# Nanobody variants against a Flavobacteriaceae DinB superfamily protein

The target was a DinB superfamily protein from Flavobacteriaceae, or possibly one domain of it.

Target sequence: MNILEVIKEQITSVKEKTDTFIKNIDIEKWNVSPEILETNMNWQIGHLILANYLHGIASISGVNEQVRERINMQDFKKFYGPGSLPTMHLDEKPNNEGLLDLYEFIFDLIFIEINKINMEELNSETSIPNPIAKTKYEALMTLIKHQSWHNGQIAILDRVIRNQ

Starting nanobody: EVQLVESGGRLVRTGGSLRLSCAASGFIVSYGAVGWFRQAPGKEREVVAAIMGKHGLVTHASFVKGRFTISRDNAKNTVYLQMNSLKPEDTAVYYCAARRKSNIFTPEAMDYWGQGTQVTVSS

Co-folded model of the target and the binder:
């Protein structure tokens, strides 16, 4: 198994874990923000859309026109970026079903883009400036780590929601 | 049971056009990935194009250079490959293949295969 196949399998693995939570957490409860946590499922998914676009698409093949047609990135950064408040902008955010649709679209596009690259290109610089990663390899590794980090946060959120 | 049935392969002249069809049964073409692969004599099987997920996202191999277009008709559960500006080096057996996951488009990763359809491009 070469490193590109390992990366694709690892991305699949962390996505499948998130998919389990998406299946188990009632989509109508995605705006539930437990008092002791500073998050909700809507924010978690929106935040993953931002990071997965940066690390898995824009860093790999540059600004993507299909994404630009579906997502206003300035709005998403306001709604879901680091330091944003999960309970703000509720009347401007996508509904939860629309957000889930965008999340799935971004992952499908990630697999399209990473299936186009070869081993030599994997070691090349990111296609756009990336604050964390210098190479496409590093960007994809960051995607995997970041998704897993948020899976941990979502696991706690799921437990709290179910015990309410 | 999953079945993939290709059709449309034939002899065509250089510069000609051809449309391949892949009718699926036992597999919903919008729930995973469906791809066209080809194998020329003496060469390994290679991906030509794939279409995946409910949004129908597509990719084409770089050698296609805009000459081929993959598409899907969900109502007919059928995937197409429109082939234009055909060249002798496009001569190959073309296979439809499917994978329930939409993450990997290599021959080794595909779960189901059709029987193949011969495309021959003459001078």
């Amino acid at each position: 198994m070469n490193i590109l196949e390992v990366i694709k399998e690892q991305i699949t693995s962390v996505k499948e874990k998130t998919d389990t939570f998406i299946k188990n957490i009632d989509i109508e409860k995605w705006n539930v923000s437990p008092e002791i946590l500073e998050t909700n499922m809507n924010w978690q998914i929106g935040h993953l859309i931002l990071a997965n676009y940066l690390h898995g698409i824009a860093s790999i093949s540059g600004v993507n026109e299909q994404v630009r047609e579906r997502i206003n990135m300035q709005d998403f950064k306001k709604f879901y970026g680091p330091g944003s408040l999960p309970t703000m902008h509720l009347d401007e955010k996508p509904n939860n079903e629309g957000l889930l649709d965008l999340y799935e679209f971004i992952f499908d596009l990630i697999f399209i883009e990473i299936n186009k690259i070869n081993m030599e290109e994997l070691n090349s610089e990111t296609s756009i400036p990336n604050p964390i990663a210098k190479t496409k390899y590093e960007a994809l590794m960051t995607l995997i780590k970041h998704q897993s980090w948020h899976n941990g946060q979502i696991a706690i959120l799921d437990r709290v929601i179910r015990n309410q | 049971e999953v079945q993939l049935v290709e059709s449309g392969g034939r002899l065509v002249r250089t510069g000609g056009s051809l449309r391949l069809s892949c009718a699926a049964s036992g597999f919903i073409v919008s729930y995973g990935a469906v791809g066209w692969f080809r194998q020329a004599p003496g060469k390994e099987r290679e991906v030509v194009a794939a279409i995946m997920g409910k949004h129908g996202l597509v990719t084409h191999a770089s050698f296609v250079k805009g000459r081929f277009t993959i598409s899907r008709d969900n109502a007919k559960n059928t995937v197409y490959l429109q082939m234009n500006s055909l060249k002798p080096e496009d001569t190959a057996v073309y296979y439809c293949a499917a994978r329930r996951k939409s993450n990997i488009f290599t021959p080794e990763a595909m779960d189901y295969w059709g029987q193949g359809t011969q495309v021959t491009v003459s001078s």

Numbering is sequential along each chain, with no antibody scheme applied. The site lay on target helices and drew mainly on two stretches, one including E5, K8, E9, T12 and E16, the other running from D101 to K116. All structures were modelled, and the effect of each replacement on binding was computed rather than measured.

In the starting nanobody, CDR2 met the second stretch through M52, K54, H55, L57 and T59. CDR3 spanned both stretches through K101, N103, I104 and F105. Each chain has an F105, and every replacement below is in the binder.

## K54I

K54I gave a poorer predicted binder than the starting design. In CDR2, K54 had formed salt bridges with target D101 and E104. The variant could not be placed reliably on the target, but removing a positive charge beside two carboxylates was a plausible cost.

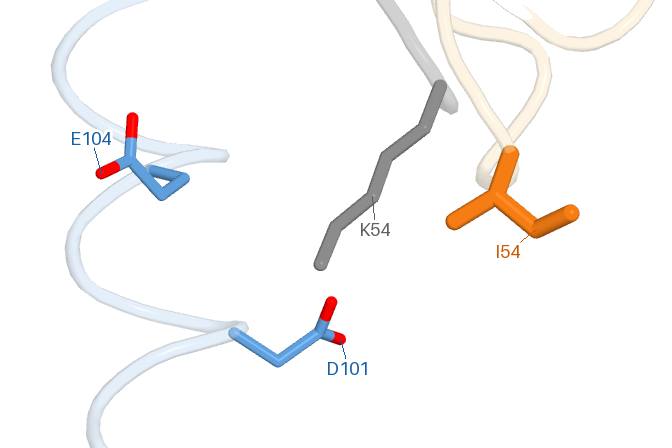
K54I beside target D101 and E104, with the old side chain gray, the new one orange and target residues blue. Throughout, dashed lines are the polar contacts of just the one model drawn; the text goes by what most predictions agree on, which may be fewer bonds.

## L57Y

With L57Y, the nanobody was a poorer predicted binder than the start. The CDR2 leucine had nestled against target F105, D108, L109 and I112. Tyrosine may have been too bulky for this largely nonpolar patch, although its own contacts remained uncertain.

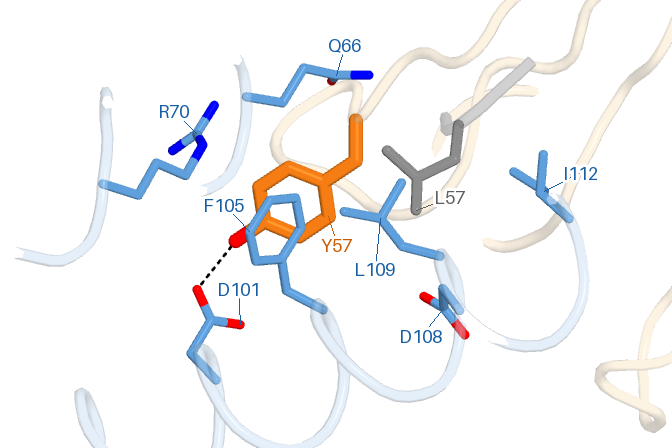
L57Y among target residues including F105, D108, L109 and I112.

## T59G

The T59G variant was a poorer predicted binder than the start. T59 in CDR2 had rested on target I112. Glycine has no side chain to offer and also loosens the backbone. Either could have mattered, and no dependable model of the complex emerged to separate them.

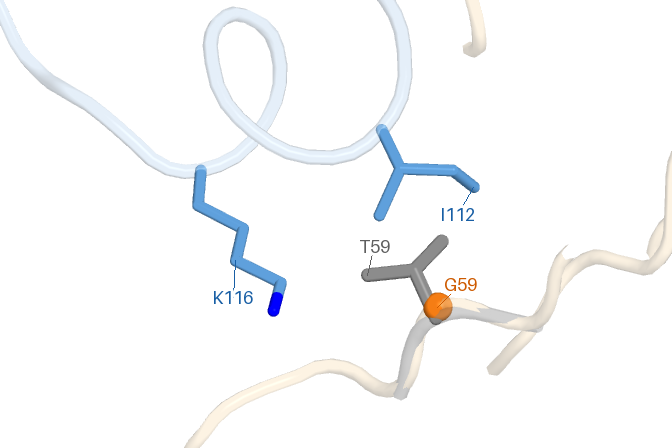
T59G laid onto the earlier design's pose, near target I112 and K116.

## R99K

R99K made a poorer predicted binder than the starting design. This CDR3 arginine had only grazed target E9, and lysine kept the charge. With so slight an original contact and no trustworthy placement of the variant, the contacts did not explain the result.

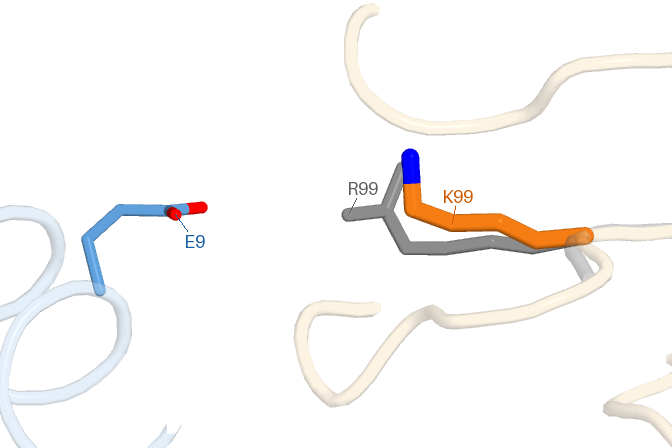
R99K superimposed on the earlier design's pose, with target E9.

## L57I, V58S and N103T

Together, L57I, V58S and N103T produced a poorer predicted binder than the start. In CDR2, L57 had covered the patch around target L109, while V58 only brushed target I112. In CDR3, N103 had hydrogen-bonded to target T12, leaned on F111 and made a backbone hydrogen bond to N115.

Isoleucine and threonine branch close to the backbone and may have fitted the two well-engaged positions less comfortably. The variant's binding mode was unresolved, however, and no single replacement could be blamed.

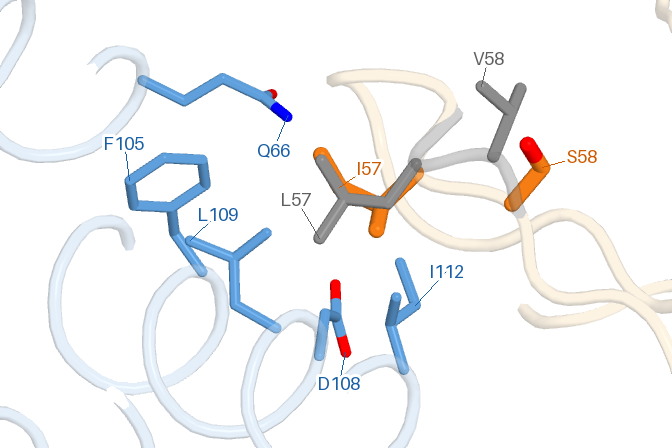
L57I and V58S near target F105, D108, L109 and I112.

## K101R

Applied to the starting design, K101R yielded a poorer predicted binder. K101 in CDR3 had formed a salt bridge with target E16, which arginine could in principle also make. The new complex was too uncertain to interpret, leaving the loss unexplained.

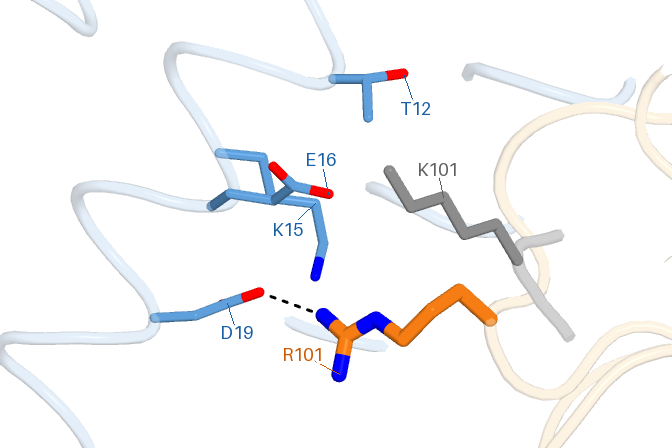
K101R alongside target T12, K15, E16 and D19.

## L57I, S102F and F105H

The variant carrying L57I, S102F and F105H was a poorer predicted binder than the start. Besides reshaping the CDR2 leucine, it put a large ring at CDR3 position 102, where serine had scarcely reached target D108 and F111. It also exchanged binder F105, which had lain against target N115, for a smaller, more polar ring. No reliable pose was obtained, and the three effects could not be separated.

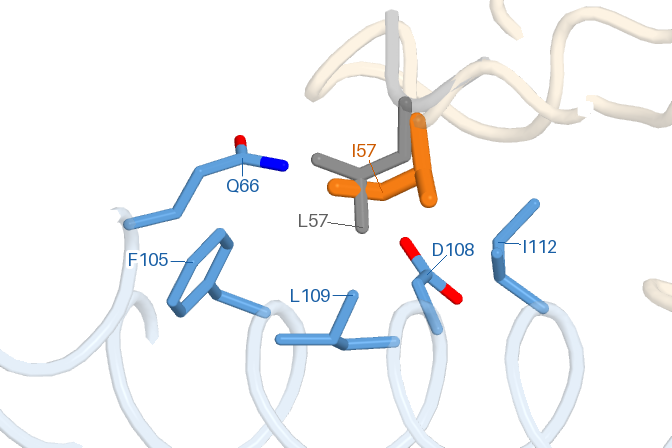
L57I laid onto the earlier design's pose, by target F105, D108, L109 and I112.

## H55T

H55T left the nanobody a poorer predicted binder than the start. The CDR2 histidine had hydrogen-bonded to target D101 and pressed against both that residue and target F105. Threonine was probably too short to do both jobs, though the model could not locate it with confidence.

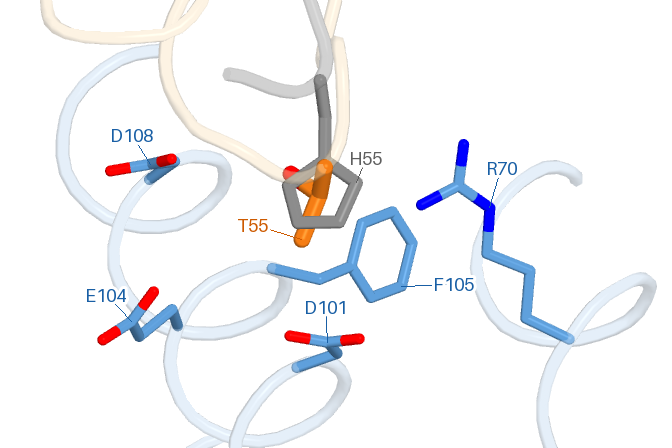
H55T with target R70, D101, E104, F105 and D108.

## M52R, N103I and I104Y

Combining M52R, N103I and I104Y gave a poorer predicted binder than the start. Binder M52 had contacted target I112, and binder I104 had lain across target K8 and E9. Isoleucine at 103 could not supply a side-chain hydrogen bond to target T12, while arginine at 52 brought charge to a nonpolar contact. These remained possibilities only, since the replacements came together and the pose was doubtful.

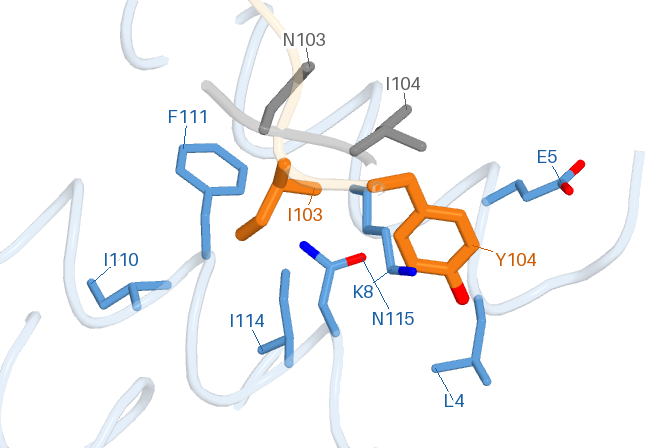
N103I and I104Y overlaid on the earlier design's pose, near target E5, K8, F111 and N115.

## K54Y

K54Y resulted in a poorer predicted binder than the start. Like isoleucine, tyrosine could not reproduce the lysine's salt bridges to target D101 and E104. Neither variant was placed convincingly, but losses with two such different neutral side chains suggested that the charge helped the starting design.

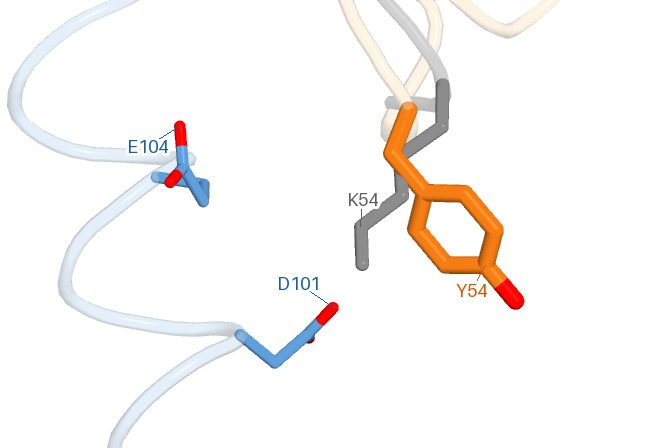
K54Y next to target D101 and E104.

## M52I

M52I gave a far better predicted binder than the start and became the best design so far. The CDR2 methionine had packed against target I112, whereas isoleucine met both I112 and D108. Elsewhere, binder H55 gained contact with target E104, and binder R99 formed a salt bridge with target E9. The compact, less flexible side chain may have seated the nanobody better on the helix, benefiting both loops.

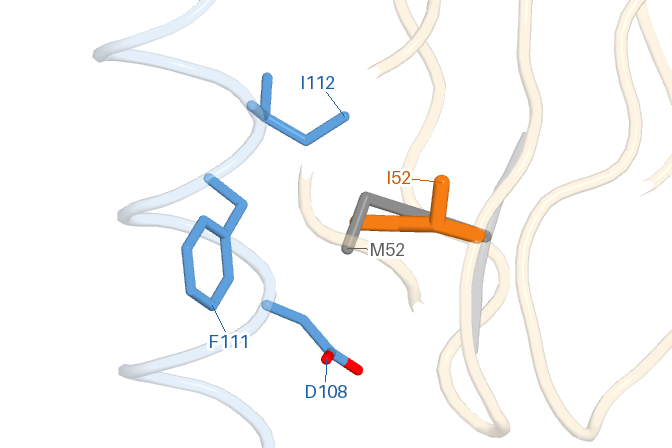
M52I beside target D108, F111 and I112.

## N103E

Added to the M52I design, N103E made a far poorer predicted binder. Asparagine had linked the two stretches of the site, reaching target T12 on one side and F111 and N115 on the other. The variant had no credible pose. Glutamate's extra length, its inability to donate a side-chain hydrogen bond and its negative charge near target E9 were all plausible causes.

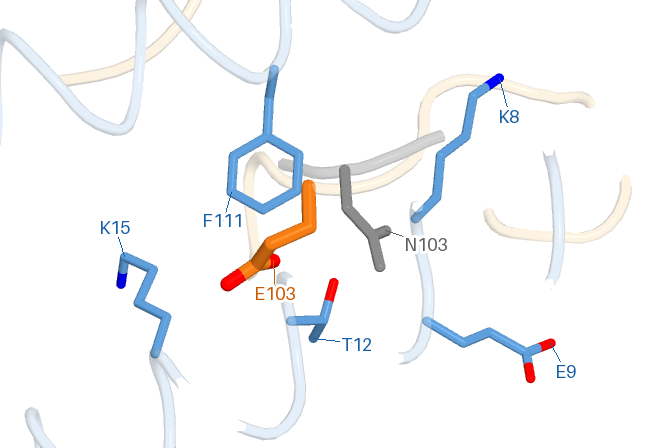
N103E among target K8, E9, T12, K15 and F111.

## I104R

The I104R variant was a poorer predicted binder than the M52I design. Isoleucine's packing against target K8 and E9 gave way to salt bridges with E5 and E9, and binder N103 gained a hydrogen bond to target E9. The added polar contacts thus did not account for the outcome. Exposed salt bridges often return little after the cost of shedding water, and the nearby target K8 may have repelled the arginine.

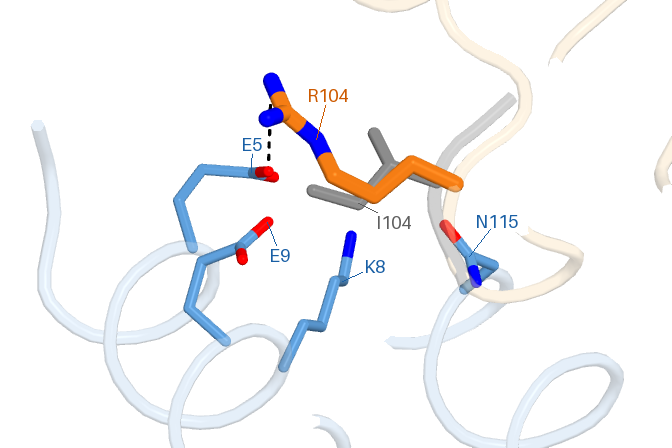
I104R with target E5, K8, E9 and N115.

## V58T, K101R and I104S

V58T, K101R and I104S together made a better predicted binder than the M52I design, and all three were carried forward. T58, like valine, only skimmed target I112. R101 kept the salt bridge to target E16, added one to E9 and lay against T12. S104 traded isoleucine's packing for hydrogen bonds to target E5 and K8. In addition, binder K54 packed against target E104, binder H55 hydrogen-bonded to target D108, and binder N103 contacted target K8.

No single replacement could take the credit. Since K101R alone had set the starting design back, its effect may have depended on M52I or on the replacements that accompanied it.

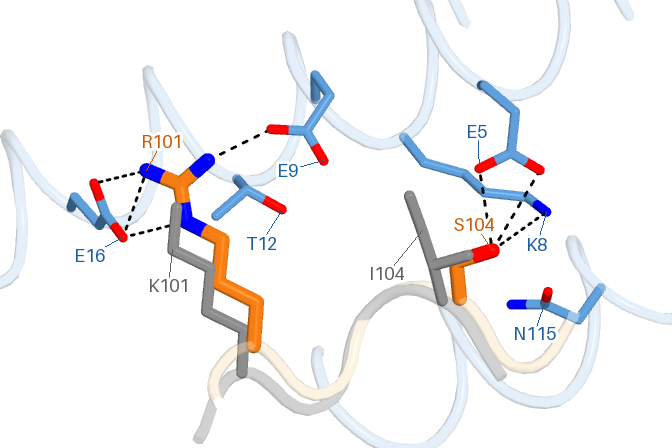
I104S and K101R near target E5, K8, E9, T12 and E16.

## F105S

F105S produced a far poorer predicted binder than the best design so far. The CDR3 phenylalanine had covered target I112 and N115 and made a backbone hydrogen bond to N115, a residue that serine hardly reached. Binder I52 also lost its contact with target D108, N103 its packing against target K8, and S104 its hydrogen bond to target E5. The spread of these losses suggested that the ring helped hold both loops in position.

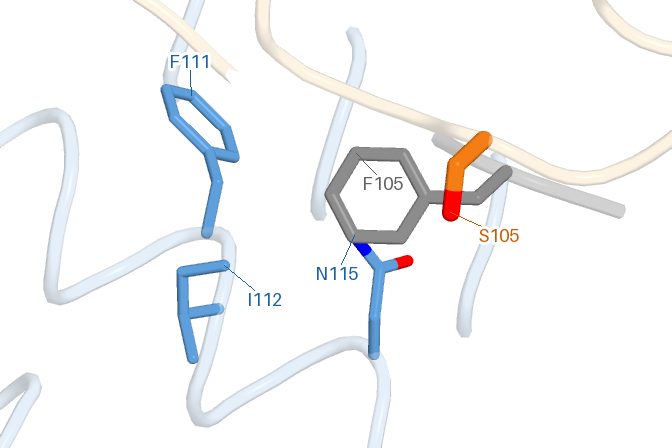
Binder F105S beside target F111, I112 and N115.

## T59S, S104D and F105W

With T59S, S104D and F105W, the variant was a comparable predicted binder to the best design so far, and the replacements were not kept. S59 retained little of threonine's contact with target I112. D104 exchanged serine's hydrogen bonds for packing and a salt bridge with target K8. W105 reached target F111 as well as I112 and N115, but lacked the backbone hydrogen bond. Binder H55 and N103 lost packing against target D101 and K8, respectively. Gains and losses may have offset one another.

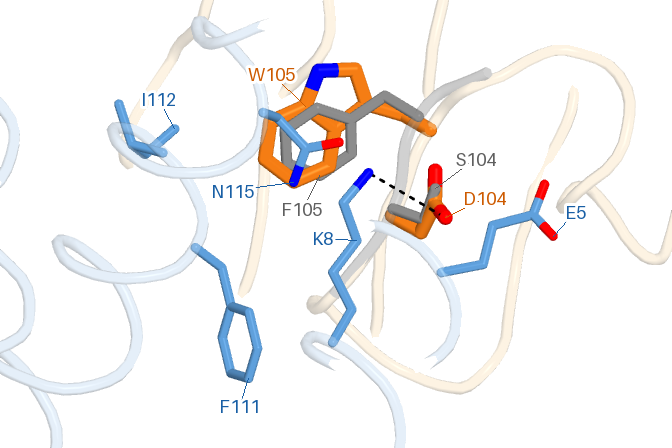
F105W and S104D with target E5, K8, F111, I112 and N115.

## S102K

S102K gave a better predicted binder than the best design so far and was retained. Serine had made only glancing contact with target D108 and F111, while lysine lay along D108 and formed a salt bridge with it. This pairing apparently outweighed the loss of binder K54's packing against target E104 and of the hydrogen bonds from binder H55 to target D108 and binder S104 to target K8.

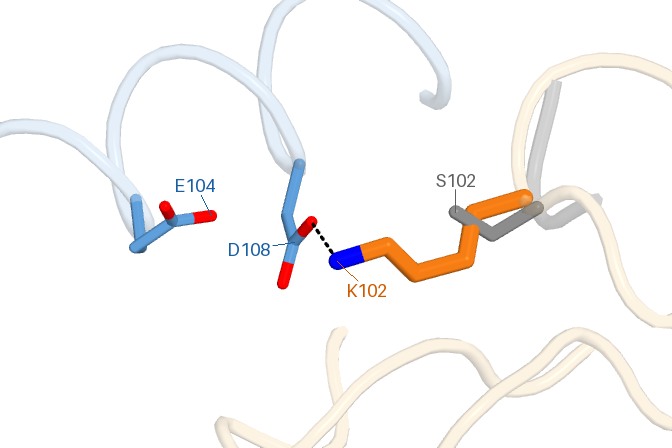
S102K near target E104 and D108.

## The design with M52I, V58T, K101R, S102K and I104S

The best design overall carried these five replacements. It was a far better predicted binder than the start, and its interface was modelled with confidence.

Final sequence: EVQLVESGGRLVRTGGSLRLSCAASGFIVSYGAVGWFRQAPGKEREVVAAIIGKHGLTTHASFVKGRFTISRDNAKNTVYLQMNSLKPEDTAVYYCAARRRKNSFTPEAMDYWGQGTQVTVSS

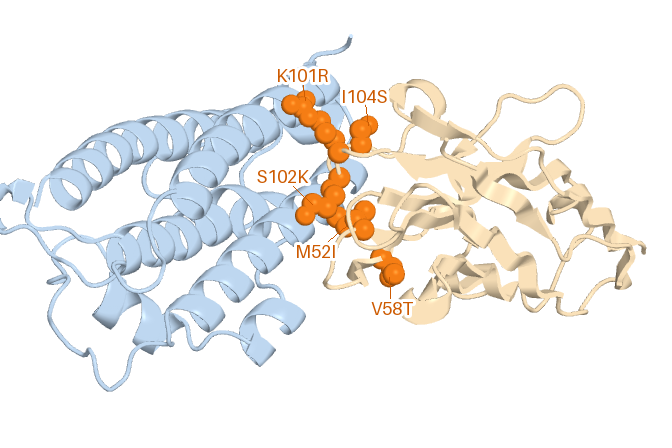
The whole final complex, with the target pale blue, the binder pale orange and side chains that differ from the start as orange spheres.

## What this target wants from a binder

In CDR2, the predictions favored aliphatic packing around target I112: isoleucine at 52 and leucine at 57, supported by threonine at 59. Histidine at 55 combined a hydrogen bond to target D101 with packing against target E104 and F105. Lysine at 54 was preferred to neutral replacements in the starting design, although it was not among the final contacts.

In CDR3, they favored long, positive side chains facing target E9, E16 and D108, supplied by R99, R101 and K102. They also favored a neutral amide at 103 to link the two stretches, a small polar residue at 104 in the combinations tried, and a large aromatic ring at 105 over target I112 and N115.

The predictions argued most strongly against glutamate at 103 and serine at 105, and also against threonine at 55, tyrosine at 57, glycine at 59 and lysine at 99. Although the site is acidic, added positive charge was favored only selectively: lysine at 102 improved predicted binding, whereas arginine at 104 weakened it despite forming salt bridges.